# Tuning a nanobody against a head-tail adaptor protein

The target is a head-tail adaptor protein from Alphaproteobacteria: MAVLTMTMMKAGAMRHQITLERMTETVQPSGAVTQIWASYATPRAEVVQQELTDYLSGAGEGTTGTIAFRLWYVPNVSTADRITYNGATYAISGVLEIANGRGLEIRAVTQ

The starting binder is a 114-residue nanobody: DVQLQESGGGLVQAGGSLRLSCAASGSISSFAIVGWWRQAPGKEREFVARISRDGTIKLADSVKGRFTISIDSAENTLALQMNRLKPEDTAVYYCFAIGWDRYWGQGTQVTVSS

The site spans several target strands, which carry Ser93, Leu96, Arg107 and Val109, and nearby loops, which carry Thr64, Thr79 and the terminal Gln111. The binder's CDR1 and CDR3 loops meet the strands, while CDR2 and the framework mostly meet the loops.

Numbering runs sequentially along each chain rather than following an antibody scheme. All structures and effects on binding are computed, not measured. Each mutant changes binder residues in the best design so far, called the parent.

## Mutant 1: positions 54 and 98

Our model suggests that Asp54 to Arg with Ile98 to Ala greatly hinders recognition of the target. In the parent, Asp54 hydrogen-bonds to target Gln111 and Ile98 rests against target Val109. The mutant cannot be placed reliably. Alanine may leave a hydrophobic gap, but its effect cannot be separated from the charge reversal.

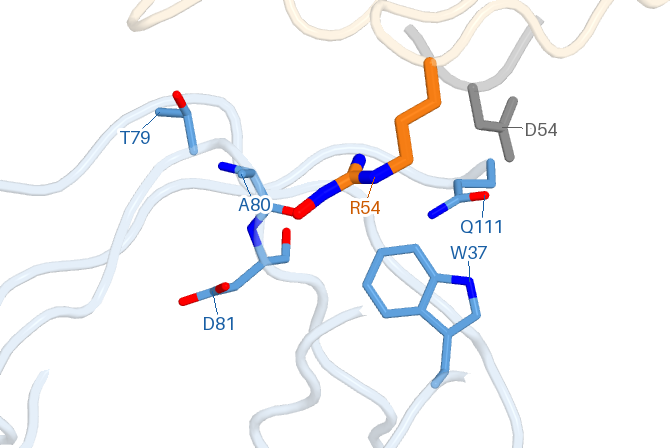
Asp54 to Arg near target Trp37, Ala80 and Gln111, with the old side chain gray, the new one orange and target residues blue. Each close-up shows one of several predicted models, with close polar atoms joined by dashes; a bond that most other predictions lack is treated as absent in the text.

## Mutant 2: positions 53 and 100

Once Arg53 to Leu and Trp100 to Asp are introduced, predicted binding becomes far weaker. Arg53 normally hydrogen-bonds to the backbone of target Thr79 and Ile92, while Trp100 covers target Gly94, Val95, Leu96, Glu105 and Arg107. No dependable complex emerges. Either loss could matter: leucine's side chain cannot hydrogen-bond, and aspartate offers little packing surface.

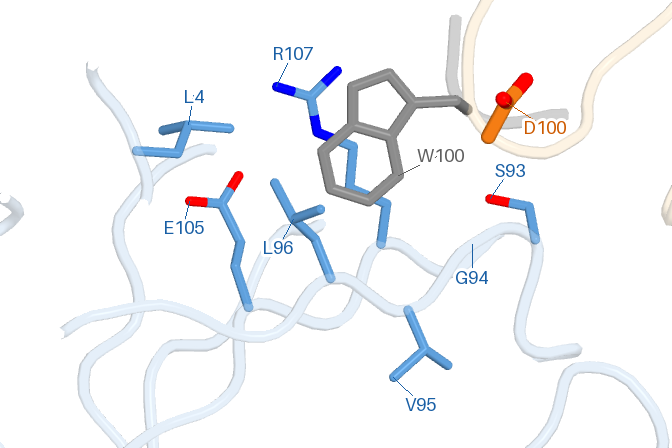
Trp100 to Asp, laid onto the parent's pose, near target Gly94, Leu96 and Arg107.

## Mutant 3: positions 32 and 100

Carrying Ala32 to Trp and Trp100 to Asp, the binder is predicted to bind far worse than the parent. Its placement is again uncertain. Ala32 sits against target Ser93, where tryptophan may not fit, and the repeated loss of the Trp100 ring is another likely cause.

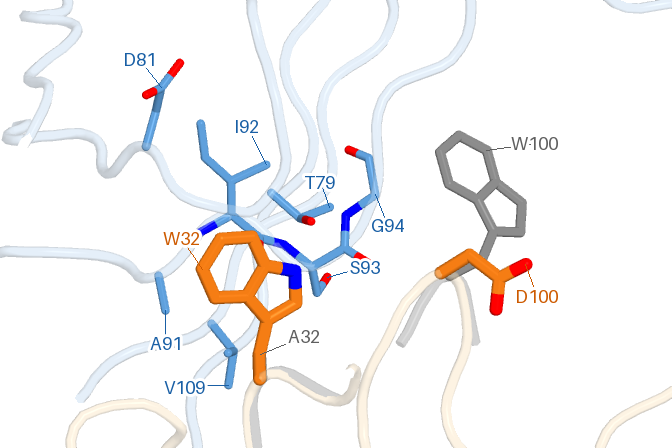
Ala32 to Trp and Trp100 to Asp, laid onto the parent's pose, near target Ala91, Ser93 and Gly94.

## Mutant 4: positions 53 and 99

In the mutant with Arg53 to Gln and Gly99 to Ile, predicted recognition is much poorer than in the parent. There is no trustworthy structure to inspect. Glutamine may fall short of the target backbone that Arg53 reaches, or isoleucine may crowd the spot where the Gly99 backbone hydrogen-bonds to target Ser93.

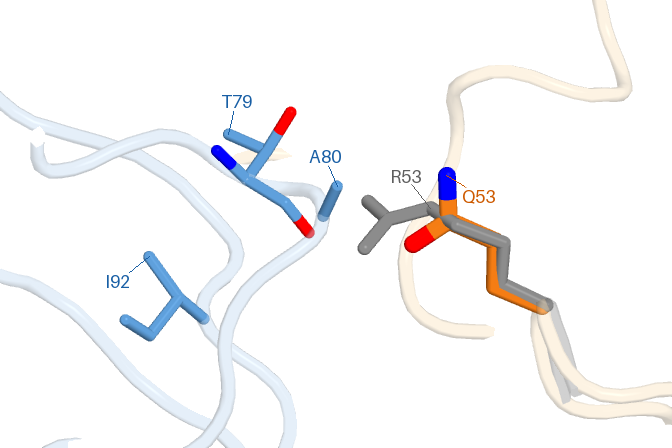
Arg53 to Gln, laid onto the parent's pose, near target Thr79, Ala80 and Ile92.

## Mutant 5: positions 32 and 58

Our model suggests that Ala32 to Val with Lys58 to Arg hinders recognition. Valine keeps the contact with target Ser93 and adds target Ala91 and Val109. Arg58 loses lysine's hydrogen bond to the target's Gln111 backbone and only grazes that region. The extra packing brings no net benefit, though either change could be responsible.

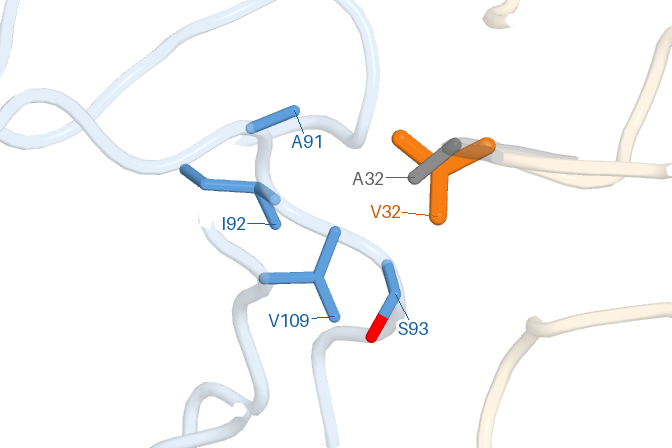
Ala32 to Val near target Ala91, Ser93 and Val109.

## Mutant 6: positions 54 and 101

Once Asp54 to Arg and Asp101 to Phe are introduced, modelled binding is neither appreciably tighter nor weaker, so the parent stays. The binder shifts, and position 54 trades its bond to target Gln111 for contact with target Trp37 and a hydrogen bond to the target's Ala80 backbone. Position 101 trades a salt bridge with target Arg107 for contact with target Met1. Because Arg54 is tolerated here, Ile98 to Ala becomes the likelier culprit in mutant 1.

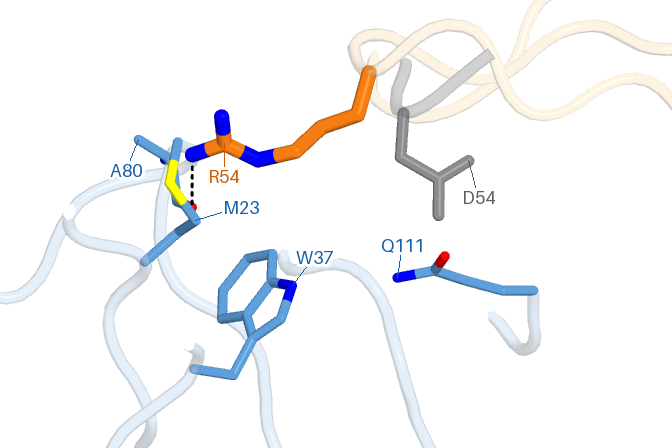
Asp54 to Arg near target Trp37, Ala80 and Gln111.

## Mutant 7: positions 50 and 52

Carrying Arg50 to Asn and Ser52 to Asp, the binder is expected to bind much like the parent. The shorter Asn50 loses hydrogen bonds to target Thr64 and Gln111, and Asp52 loses serine's faint contact with the latter. A new salt bridge from binder Arg102 to target Glu51 may compensate. Neither change is kept.

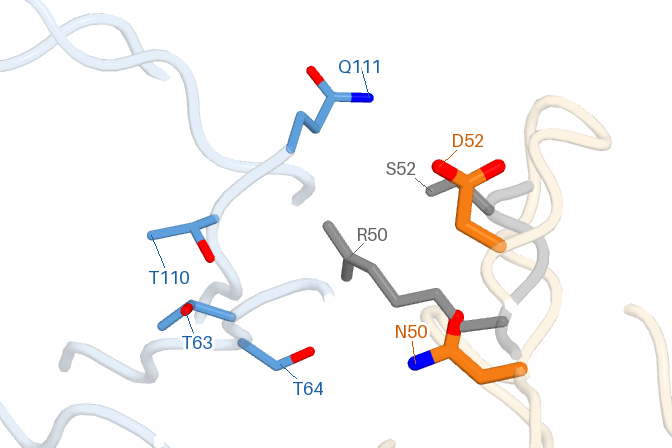
Arg50 to Asn and Ser52 to Asp near target Thr64 and Gln111.

## Mutant 8: positions 100 and 101

In the mutant with Trp100 to Lys and Asp101 to Glu, computed recognition is far poorer than in the parent. The binder finds no convincing position. Glutamate retains the charge that pairs with target Arg107, so suspicion falls mainly on lysine, a flexible, charged substitute for a broad aromatic ring.

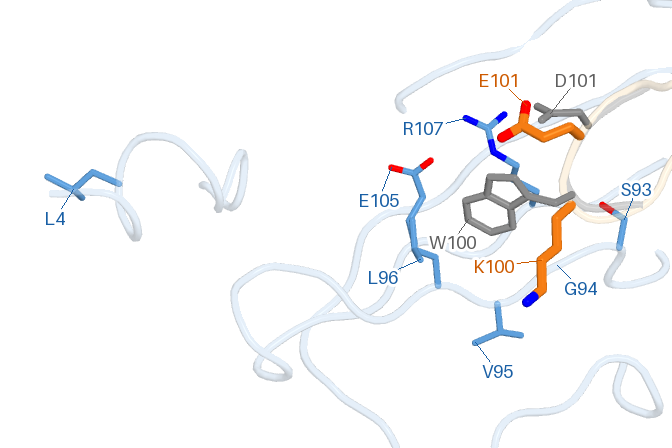
Trp100 to Lys and Asp101 to Glu near target Leu96, Glu105 and Arg107.

## Mutant 9: positions 58 and 102

Our model suggests that Lys58 to Arg with Arg102 to Gly leaves recognition about the same, and the parent stays. Arg58 preserves the hydrogen bond to the target's Gln111 backbone. Position 102 goes from brushing target Thr53 and Thr66 to brushing target Tyr55. This tolerance of Arg58 points toward Val32 as the problem in mutant 5.

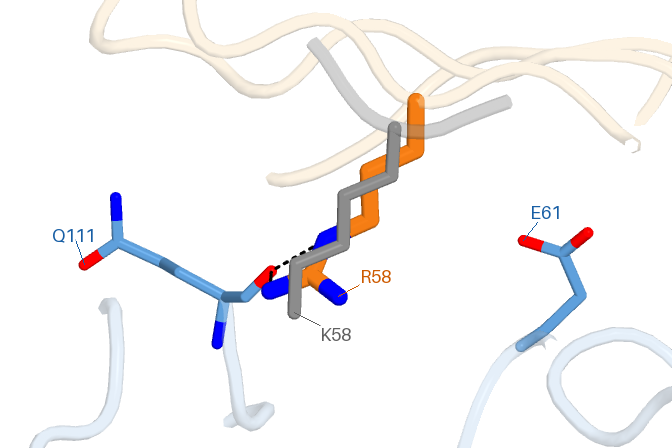
Lys58 to Arg near target Glu61 and Gln111.

## Mutant 10: positions 50 and 101

Once Arg50 to Tyr and Asp101 to Leu are introduced, predicted binding becomes weaker. Tyr50 only skims target Thr64, losing arginine's hydrogen bonds to it and to target Gln111. Uncharged Leu101 cannot form the salt bridge with target Arg107. Both positions tolerated other changes, but here no new contacts appear, which may explain the decline.

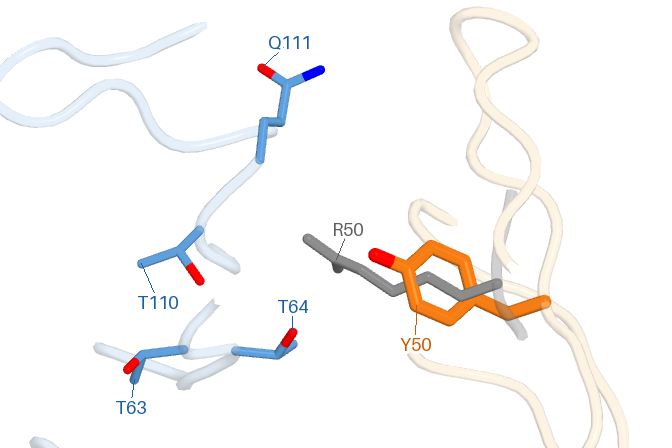
Arg50 to Tyr near target Thr64 and Gln111.

## Mutant 11: positions 33 and 54

Carrying Ile33 to Val and Asp54 to His, the binder is predicted to bind better than the parent. Val33 still rests on target Val109. Where aspartate bonded only to target Gln111, His54 nestles among target Trp37, Ala80, Ala91 and Gln111 and hydrogen-bonds to the Asp81 backbone. A ring that can both pack and hydrogen-bond plausibly suits this mixed surface, although its effect is not isolated.

Nearby, binder Ser52 gains a hydrogen bond to target Gln111 and binder Ala32 reaches target Ala91, while binder Trp100 loses touch with target Glu105. This mutant becomes the parent.

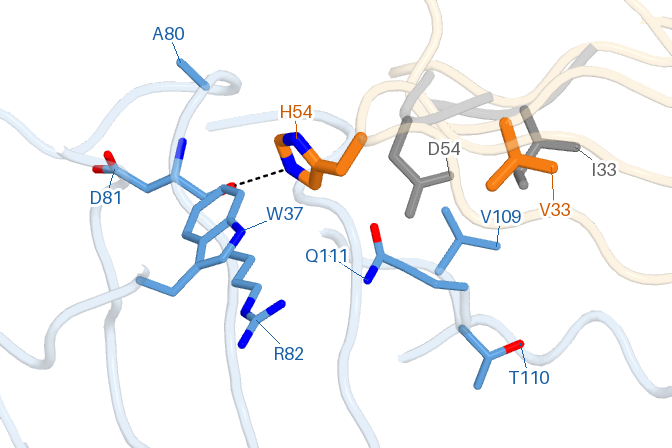
Asp54 to His and Ile33 to Val near target Trp37, Asp81, Val109 and Gln111.

## Mutant 12: positions 50 and 58

In the mutant with Arg50 to Phe and Lys58 to Val, predicted recognition is far poorer than in the new parent. There, Arg50 hydrogen-bonds to target Gly62, Thr64 and Gln111, and Lys58 lies against that glutamine. The mutant's placement is unresolved, but two hydrophobic replacements probably suit these polar groups poorly.

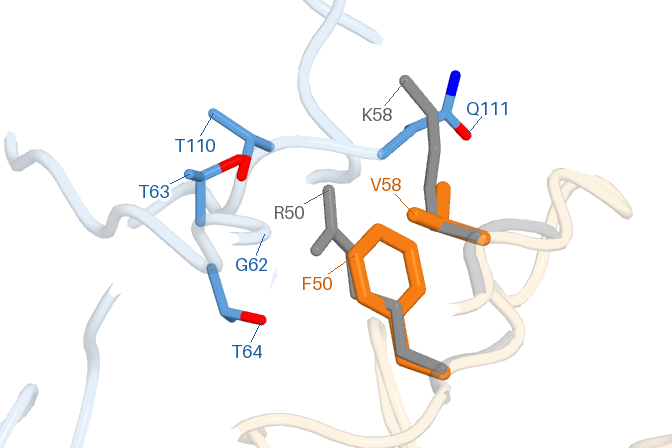
Arg50 to Phe and Lys58 to Val, laid onto the parent's pose, near target Gly62, Thr64 and Gln111.

## Mutant 13: positions 54 and 102

Our model suggests that His54 to Asp with Arg102 to Asn strongly hinders recognition. The binder shifts, and histidine's contacts give way to a hydrogen bond with target Gln111. The recent gains at binder Ala32 and Ser52 vanish too. Position 102 makes only glancing contact before and after, so losing histidine is the likelier cause.

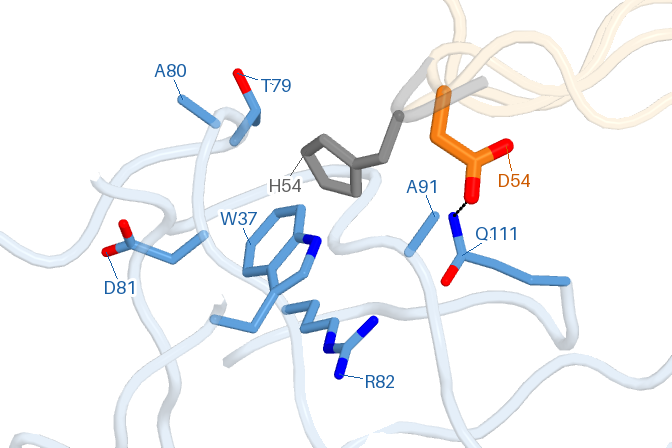
His54 to Asp near target Trp37, Ala80, Ala91 and Gln111.

## Mutant 14: positions 58 and 99

Once Lys58 to Gln and Gly99 to Thr are introduced, predicted binding stays about level, and neither is kept. Gln58 loosens the contact with target Gln111, and binder Ala32 slips off target Ala91. Thr99 retains the backbone hydrogen bond to target Ser93, so that bond does not require glycine.

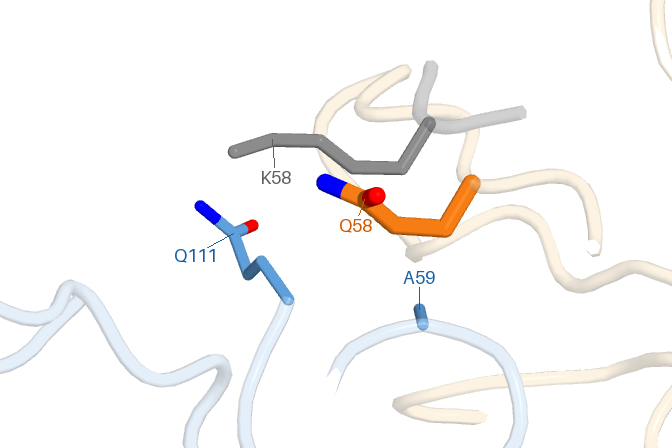
Lys58 to Gln near target Ala59 and Gln111.

## Mutant 15: positions 32 and 52

Carrying Ala32 to Arg and Ser52 to Thr, the binder is expected to bind far worse than the parent. No reliable arrangement is found. Arginine may be too large for alanine's place against target Ala91 and Ser93, and threonine's extra methyl could disturb serine's hydrogen bond to target Gln111.

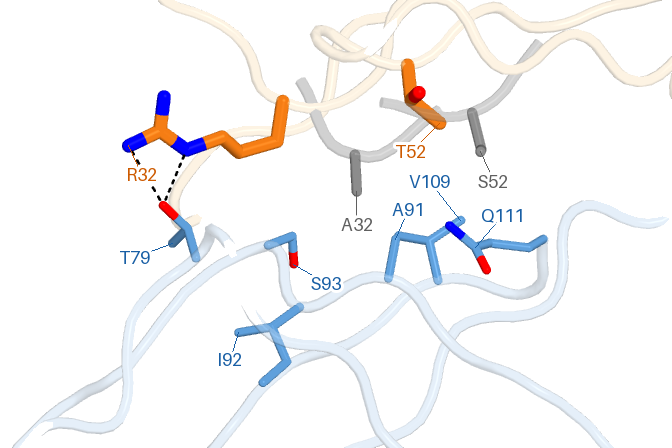
Ala32 to Arg and Ser52 to Thr near target Ala91, Ser93 and Gln111.

## Mutant 16: positions 56 and 58

In the mutant with Thr56 to Ile and Lys58 to Arg, predicted recognition improves over the parent. Both positions still lie against target Gln111. Arg58 adds a hydrogen bond to that residue's backbone and a salt bridge with target Glu61, while binder Arg50 gains a bond to the target's Thr110 backbone.

Arginine's broad charged tip can serve several partners. Yet earlier mutants with Arg58 did not improve, so any benefit may depend on Ile56 or the changes from mutant 11. Both changes carry forward.

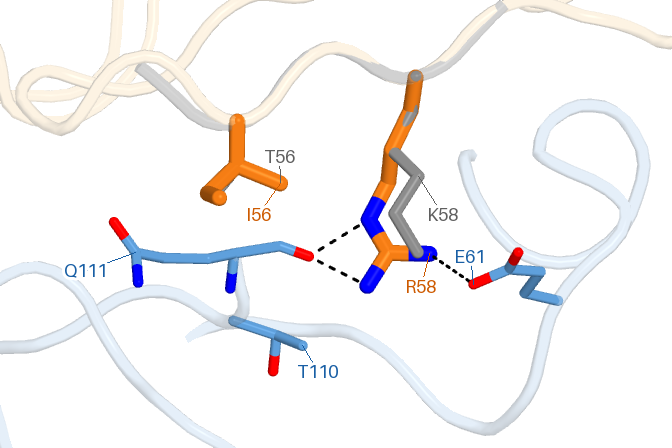
Lys58 to Arg and Thr56 to Ile, with the old binder laid onto the new pose, near target Glu61, Thr110 and Gln111.

## Mutant 17: positions 52 and 99

Our model suggests that Ser52 to Val with Gly99 to Phe severely hinders recognition. Valine touches target Gln111 but lacks the hydroxyl to hydrogen-bond with it. Phe99 keeps the backbone bond to target Ser93. The binder shifts, gaining contacts along target Glu61 to Thr63 but losing others at target Asp81, Ala91 and Thr110. The missing hydroxyl, the bulky ring or both could be responsible.

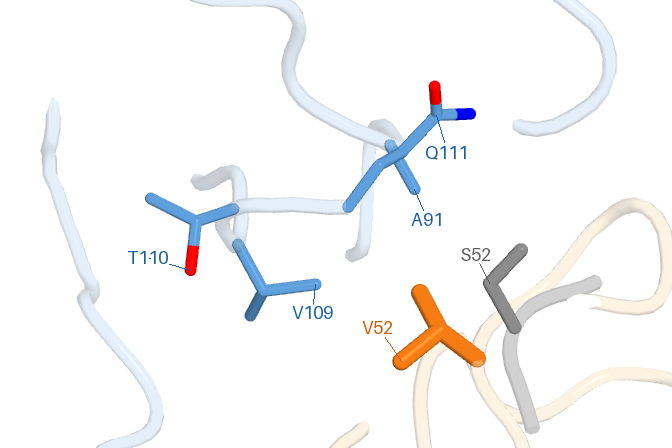
Ser52 to Val near target Ala91, Val109 and Gln111.

## Mutant 18: positions 59 and 102

Once Leu59 to Ala and Arg102 to Val are introduced, predicted binding becomes tighter. Arg102 only grazed target Thr53 and Tyr55, whereas valine settles against Tyr55, a plausible match between a compact hydrophobic group and an aromatic ring. Binder Phe47 gains contact with target Ser57, and binder Arg50 now touches target Leu56 and bonds to its backbone. Position 59 has no lasting target contact in either form, though it could act indirectly. Both changes are kept.

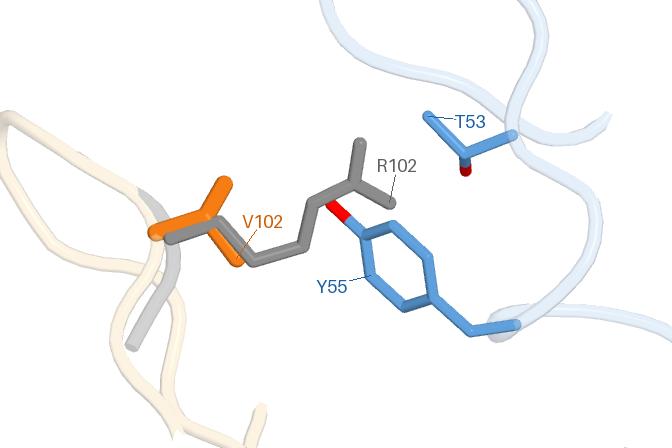
Arg102 to Val near target Thr53 and Tyr55.

## The final design

Mutant 18 is the best design overall: DVQLQESGGGLVQAGGSLRLSCAASGSISSFAVVGWWRQAPGKEREFVARISRHGIIRAADSVKGRFTISIDSAENTLALQMNRLKPEDTAVYYCFAIGWDVYWGQGTQVTVSS

It carries Ile33 to Val, Asp54 to His, Thr56 to Ile, Lys58 to Arg, Leu59 to Ala and Arg102 to Val. It is predicted to bind far better than the starting nanobody, with a confidently modelled interface.

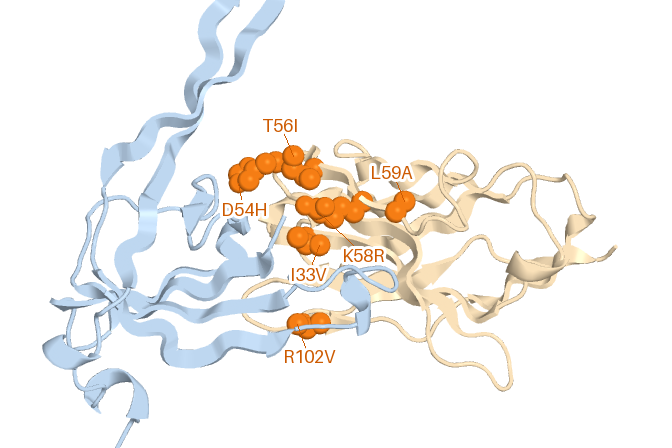
The whole final complex, with the target pale blue, the binder pale orange and side chains that differ from the start as orange spheres.

## What this target wants from a binder

On the target's strands, the predictions favor close hydrophobic packing: binder Trp100 across target Gly94 to Leu96, binder Val33 and Ile98 against target Val109, and a small Ala32 beside target Ala91 and Ser93. Binder Asp101 pairs with target Arg107, though that bridge seems replaceable when other contacts compensate.

Around target Gln111, they favor CDR2 side chains that both pack and hydrogen-bond, namely Arg50, Ser52 and Arg58, with Ile56 alongside and the His54 ring against target Trp37. The bonds from His54 to target Asp81 and from Arg58 to target Glu61 are absent from the final model, so neither looks essential. Binder Arg53 reaches the backbone of target Thr79 and Ile92, while hydrophobic binder residues Phe47, Phe96 and Val102 gather around target Tyr55.

The predictions disfavor charged replacements for binder Trp100, larger residues at 32, aromatic rings at 50 and large hydrophobic groups at 99, where glycine or threonine fits. Because every change was tested with a partner, these preferences remain inferences, firmest where several mutants agree.